Student: The target is a HAD-IB family phosphatase from Natronomonas: MLVAFNFDGSLAESDGYALLGEEAGVADEMTAISEQARAGELTLAESLEQRADRLEGLPEIEMKAAFDRVALRPGAGDLVADLQANDNYVAVISTAPERAVELAFDQAGVDIDTVAAPWLTIENNALTGDITGRLLDETKGEMLGSVATQTEIGLDETLAVGSDANDRSMLEAAADGVCFDPAAGIEQHCETTVTTVERLRDQFAERNLI

The starting minibinder is: MSKKEYRLYRIRFTLAAIRLVEAQIAVVKYVRENDPSDEKARKTLKRKIQKLAFTKWMYELELEDLLQ

Here is the predicted structure of the unmutated complex.
């Protein structure tokens, strides 16, 4: 099957934009933007552009220092590896910075199959304030469909794990949905709700995904 | 380097990247088809082919944007 995850709030405890905000001295602004996005007060593109704008001028070395603090939840790396060992294609579809996601999986020693996430552009060893990626123009549900099509997996063979309002389209597009510690009103789009990696593992075992 | 020259190099790079990924897919498919002994390795090669197919598609989209 194709198993697609959000990142922040499910596979990871840390918010990469919050950590970047600490390095850039704009932590409160990052938290406010994240809360507005979670509440559905910003479009996906608006939230990404506002976060990136606040980070203009941050040196790349300080960005990397922030991303070194992003880590997978205990057991999440092993869960992804177990899915892959059982003939599943595993993707992350996330608004998190692509580099933060990649580094978190590198630290866990997991070769994630697809990371579909935006990236913060860099010039002269500093962030430009610009962000790029397909999620500026597409929903997570549309991205799930693209991953499924290009990997030759039918939409009837997909499962999504999501937590927030911006995961709704992905949860609706997938044949099966698991909510991980969801924001209010998201659980109605899921077959099952869990709050821990252990419980998520149980749900995957029940579905014969591991 | 001018903006026009930069765009032409990006087009050339993207075309070369697509051809490289096509060759990688062909090689990995051959290895998978000729390795009957280990189901775990065959499943790993399957996911690698799927990952390469998605990577190729992303380059194809970038090429479309560059040519507009």
């Amino acid at each position: 099957m194709l198993v697609a995850f959000n990142f922040d709030g499910s596979l990871a405890e840390s918010d990469g934009y919050a950590l970047l905000g600490e390095e850039a001295g704009v932590a409160d602004e990052m938290t406010a933007i994240s809360e507005q996005a979670r509440a559905g007060e910003l479009t996906l593109a608006e939230s990404l552009e506002q976060r990136a704008d606040r980070l203009e001028g941050l040196p790349e070395i300080e960005m990397k220092a922030a991303f070194d603090r992003v880590a997978l939840r205990p057991g999440a790396g092993d869960l992804v590896a177990d899915l892959q060992a059982n003939d599943n294609y595993v993707a992350v579809i996330s608004t998190a910075p692509e580099r933060a996601v990649e580094l978190a999986f590198d630290q866990a020693g997991v070769d994630i199959d697809t990371v579909a996430a935006p990236w913060l552009t860099i010039e002269n060893n500093a962030l430009t304030g610009d962000i790029t990626g397909r999620l500026l123009d597409e929903t997570k549900g549309e991205m799930l469909g693209s991953v499924a099509t290009q990997t030759e997996i039918g939409l009837d063979e997909t499962l999504a794990v999501g937590s927030d309002a911006n995961d709704r389209s992905m949860l609706e597009a997938a044949a099966d949905g698991v909510c991980f510690d969801p924001a209010a009103g998201i659980e109605q789009h899921c077959e099952t709700t869990v709050t821990t990696v252990e419980r998520l593992r149980d749900q995957f075992a029940e579905r014969n995904l591991i | 380097m001018s903006k026009k020259e930069y765009r032409l190099y990006r087009i050339r790079f993207t075309l070369a990247a697509i051809r490289l990924v096509e060759a990688q897919i062909a090689v990995v498919k051959y290895v998978r088809e000729n390795d009957p002994s280990d189901e775990k390795a065959r499943k790993t090669l399957k996911r690698k082919i799927q990952k390469l197919a998605f990577t190729k598609w992303m380059y194809e989209l970038e090429l479309e944007d560059l040519l507009q």

Tutor: All structures and binding effects here are computed estimates that only experiments could confirm.

Student: What does K43I/K51R do? In the binder's second helix, K43 rests against target D87. K51 touches target Y89 and D113, pairs with D111 and hydrogen-bonds to the I112 backbone.

Tutor: The predicted effect is positive, so this candidate becomes the reference. I43 still touches D87. R51 gives up the I112 bond but forms salt bridges with both D111 and D113. Arginine's broad charged tip probably suits these neighboring acids, though neither swap is tested alone.

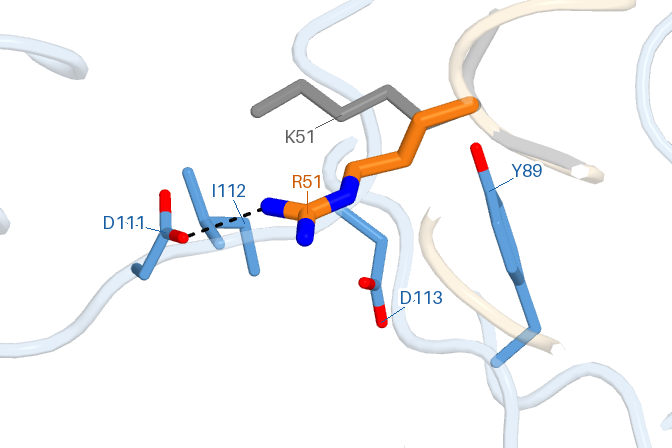
K51R beside target Y89, D111, I112 and D113, with the old side chain gray, the new one orange and target residues blue. In every panel, a dashed line is a polar contact in that particular model; the text follows the consensus of the predictions, so the two can differ.

Student: And T55L/W57Y, in the same helix? T55 has no lasting target contact, while W57 lies against target S146 and Q150.

Tutor: This pair has a positive predicted effect and is carried into the reference. Y57 keeps both contacts and adds a hydrogen bond to S146; L55 stays clear of the target. Binder M1, Y6 and R10 also engage target E123, T121 and E98, respectively, so the gain may be spread widely.

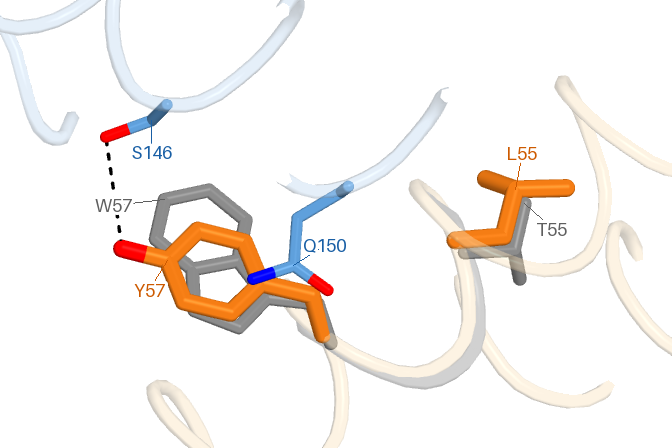
T55L/W57Y with target S146 and Q150.

Student: What about R51K/Y57F? R51 bridges target D111 and D113, and Y57 bonds to S146.

Tutor: The predicted effect is neutral, and the reference stays. K51 loses the D113 bridge but regains the I112 backbone bond, while F57 touches only Q150. Apparently neither lost interaction is essential.

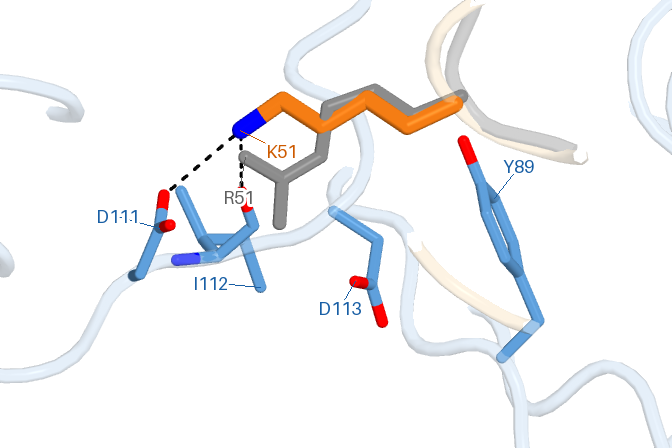
R51K with target Y89, D111, I112 and D113.

Student: How does Y9L/Q50M fare? Y9, in the first helix, has no regular partner. Q50 touches target Y89 and T151, bonding to the latter's backbone.

Tutor: It comes out neutral in the predictions. L9 makes no steady contact either. M50 loses the hydrogen bond but reaches target I153, so extra nonpolar packing may compensate.

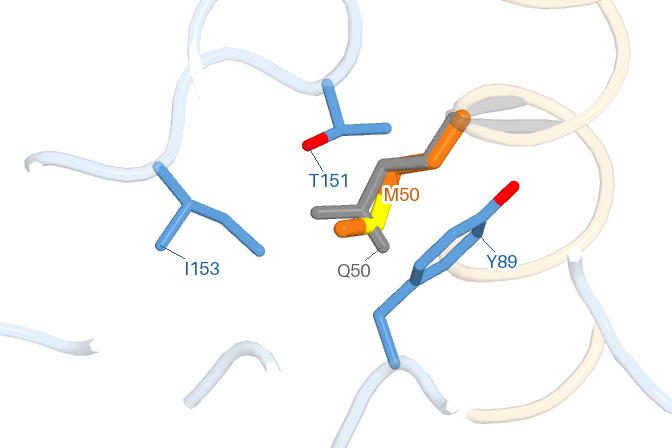
Q50M with target Y89, T151 and I153.

Student: What happens with Y9M/K46L? Unlike Y9, K46 has a partner, forming a salt bridge with target D87.

Tutor: The predicted effect is strongly negative. No reliable binding arrangement emerges, so there are no new contacts to read. Leucine cannot pair with an acid, making K46L the likelier cause, though Y9M may contribute.

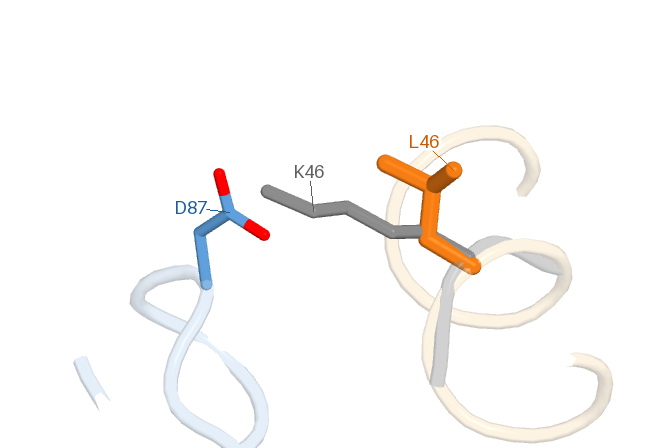
K46L near target D87, with the variant overlaid on the reference's pose.

Student: And R10K/F54L? R10 pairs with target E98 and touches W119. F54 sits against target T114, V147 and Q150.

Tutor: Here the predicted effect is negative. Both new residues keep those partners, but binder Y57 loses S146. Perhaps leucine fills the site less well than a ring; the contacts don't settle it.

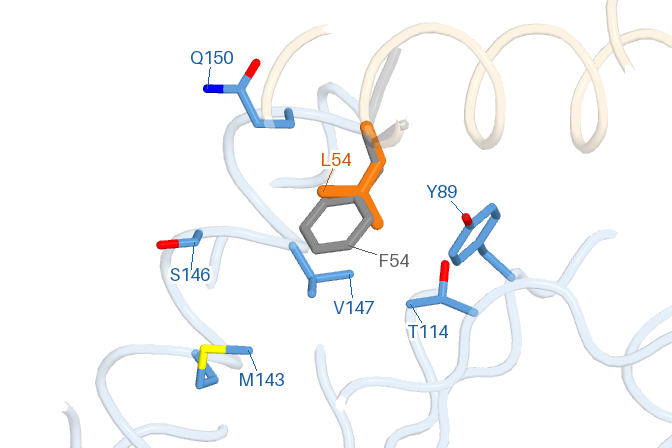
F54L with target T114, V147, Q150 and their neighbors.

Student: What about F54Y/Y57F? That moves a hydroxyl from the ring touching target S146 to the one touching V147.

Tutor: The predictions give a neutral result. Y54 keeps its packing and hydrogen-bonds to target R134. F57 loses S146, and binder D65 loses its salt bridge with R134. Gains and losses may cancel.

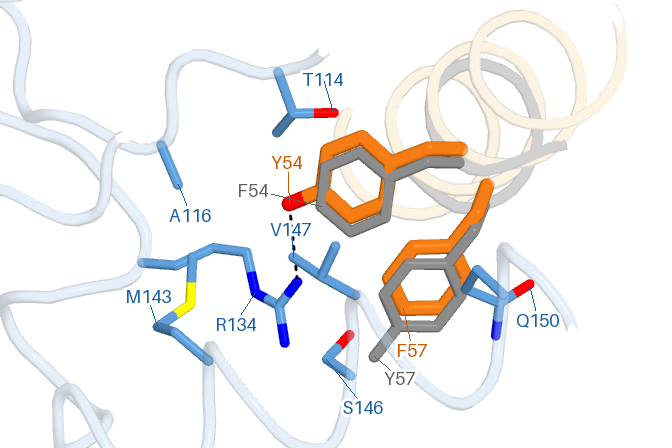
F54Y/Y57F with target T114, R134, S146, V147 and Q150.

Student: How about R10Y/Q50S? R10 holds the bridge to target E98, and Q50 the bond to the T151 backbone.

Tutor: A negative effect is predicted. Y10 and S50 keep their packing partners, but both polar links go, as do R51's bridge to target D113 and Y57's bond to S146. Lost charge or serine's short reach could be responsible.

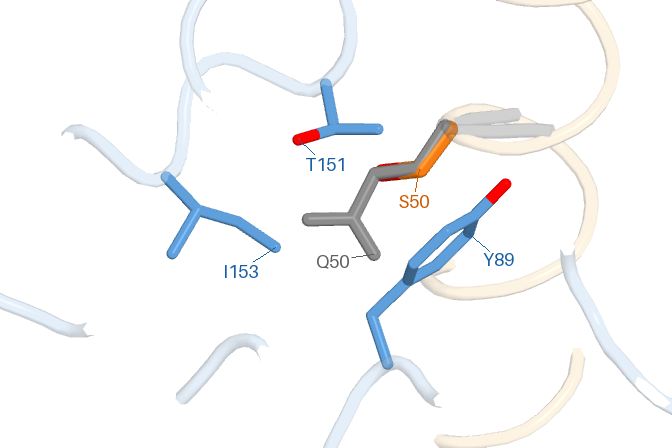
Q50S with target Y89, T151 and I153.

Student: What does R47K/D65G do? R47 touches target Q84 and pairs with D113. D65, late in the second helix, pairs with target R134.

Tutor: Its predicted effect is negative, and large. K47 bonds to the Q84 backbone and touches Y89, while G65 has no stable contact. Losing both salt bridges plausibly matters, and glycine may also loosen the helix.

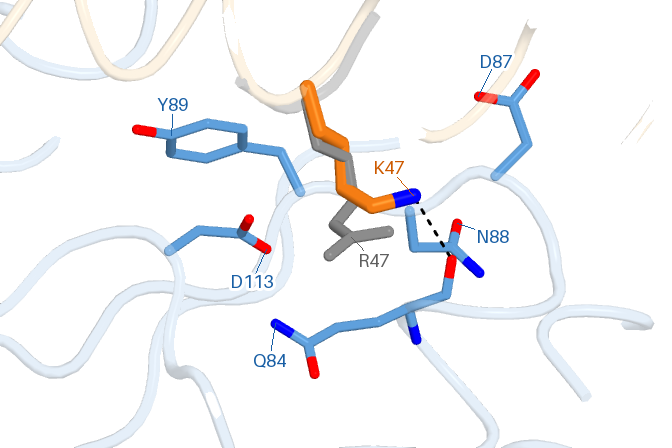
R47K with target Q84, Y89 and D113.

Student: And I43V/L61Q? I43 leans on target D87, and L61 on target R134.

Tutor: The predicted effect is neutral. Both contacts persist, and Q61 adds a hydrogen bond to R134. These positions seem to have some latitude, and an extra bond need not bring a gain.

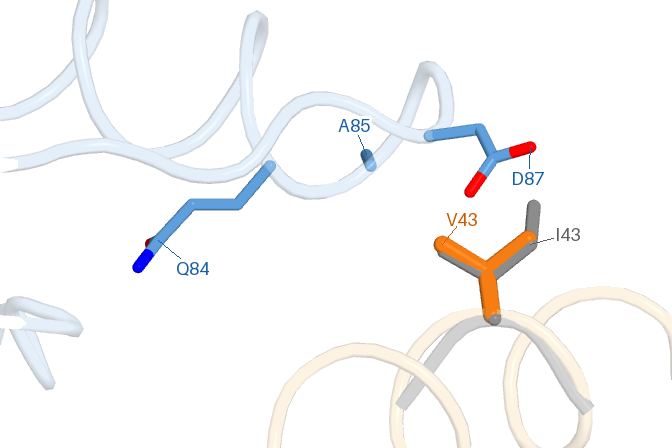
I43V with target Q84, A85 and D87.

Student: What about K46N/D65R, replacing the binder's salt-bridge partners for target D87 and R134?

Tutor: The prediction is sharply negative. Neither new residue holds a contact, and binder M1, Y6 and R10 lose their links to target E123, T121 and E98. Asparagine lacks lysine's charge and reach, and R65 probably repels R134.

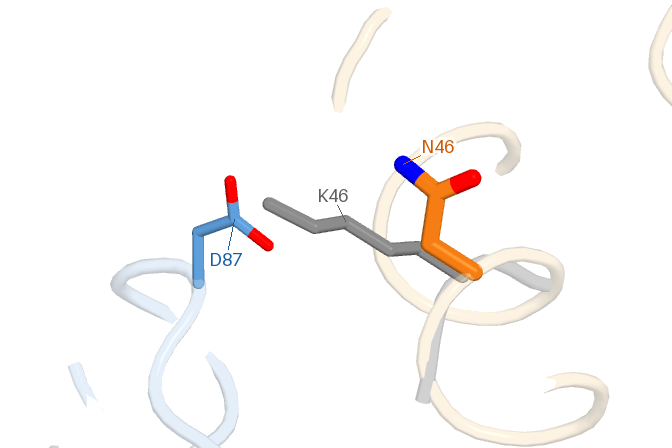
K46N near target D87.

Student: How does Q50V/D65K compare? Q50 bonds to target T151, and D65 offsets the charge of R134.

Tutor: A large negative effect is predicted. V50 still touches Y89 and T151 but loses the bond, and K65 only grazes R134. Like charges there are a plausible cause, though valine is also short and poorly suited to helices.

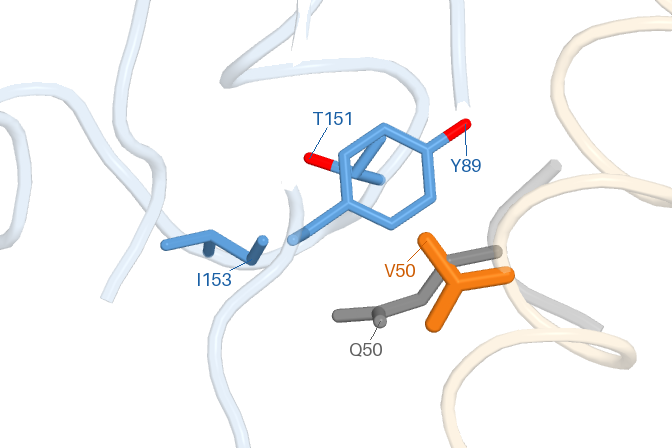
Q50V with target Y89, T151 and I153.

Student: And R47K/D65S, where the old residues pair with target D113 and R134?

Tutor: The predicted effect is heavily negative. K47 contacts target Q84 and N88 but misses D113, and S65 finds no steady partner. With a similar result for serine, glycine's flexibility is unlikely to be the whole explanation for R47K/D65G. The two lost bridges remain suspects.

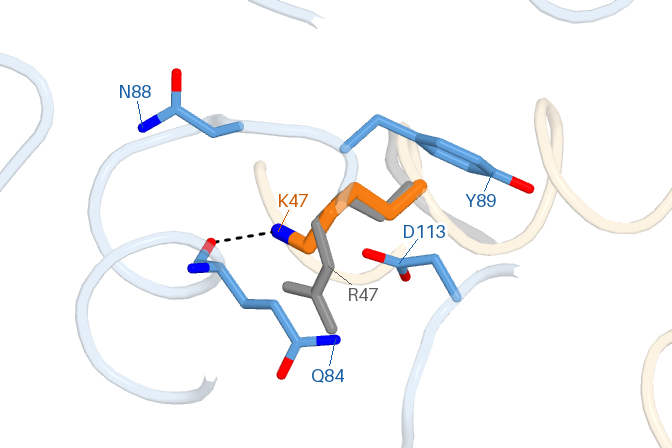
R47K with target Q84, N88 and D113.

Student: What about Y9K/D65E? Y9 has no fixed contact, and D65 bridges to target R134.

Tutor: This one is predicted to be neutral. K9 just brushes target I122, and E65 scarcely reaches R134. Every candidate that removes the acid at 65 fares much worse, so negative charge may matter more than a precise bridge, although each has a second swap.

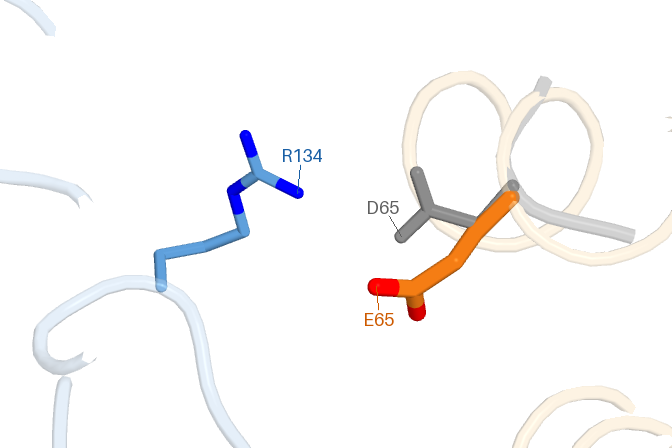
D65E near target R134.

Student: What does Y6H/R47Y do? Y6 rests on target T121, while R47 touches Q84 and pairs with D113.

Tutor: The predicted effect is strongly negative. H6 keeps T121. Y47 turns to target D87, N88 and Y89, hydrogen-bonding to the first two, while binder I43 and K46 lose their packing against D87. The new bonds apparently cannot replace arginine's link to D113, though Y6H may share the cost.

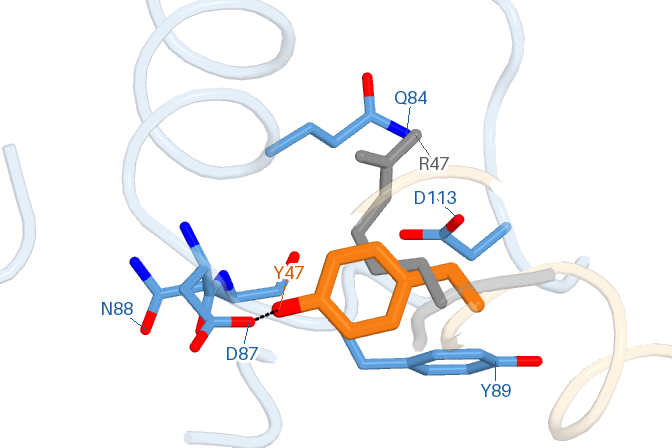
R47Y with target D87, N88, Y89 and D113.

Student: Which design comes out best overall?

Tutor: The reference carrying K43I/K51R/T55L/W57Y, with a confidently modelled interface and a large positive predicted effect relative to the start: MSKKEYRLYRIRFTLAAIRLVEAQIAVVKYVRENDPSDEKARITLKRKIQRLAFLKYMYELELEDLLQ

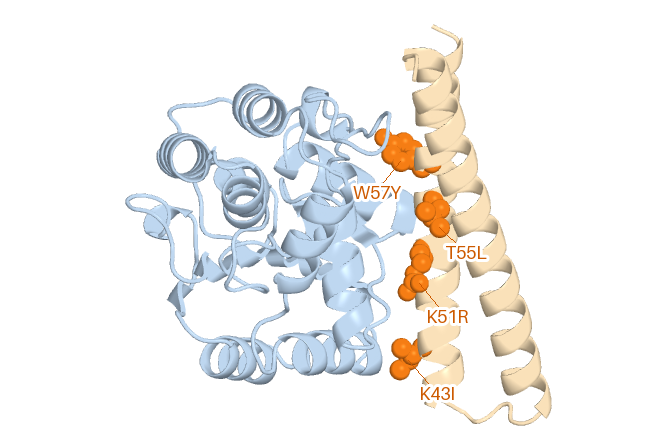
The final complex, with the target pale blue, the binder pale orange and side chains that differ from the start as orange spheres.

Student: So what does this target want from a binder?

Tutor: The predictions favor a helix with matching charges on either side of a packed middle. Keep binder K46 for target D87, R47 for D113, arginine or lysine at 51 for D111, and an acid at 65 near R134. Between them, they favor a long side chain at 50 against target Y89 and T151, an aromatic ring at 54 against T114, V147 and Q150, and tyrosine or phenylalanine at 57. On the first helix, a positive residue at 10 complements target E98.

Binder positions 9, 43 and 61 appear more tolerant. The predictions argue against removing the charge at 46 or 65, replacing R47, or shrinking 50 or 54. Since all swaps come in pairs, these preferences for single positions remain inferences.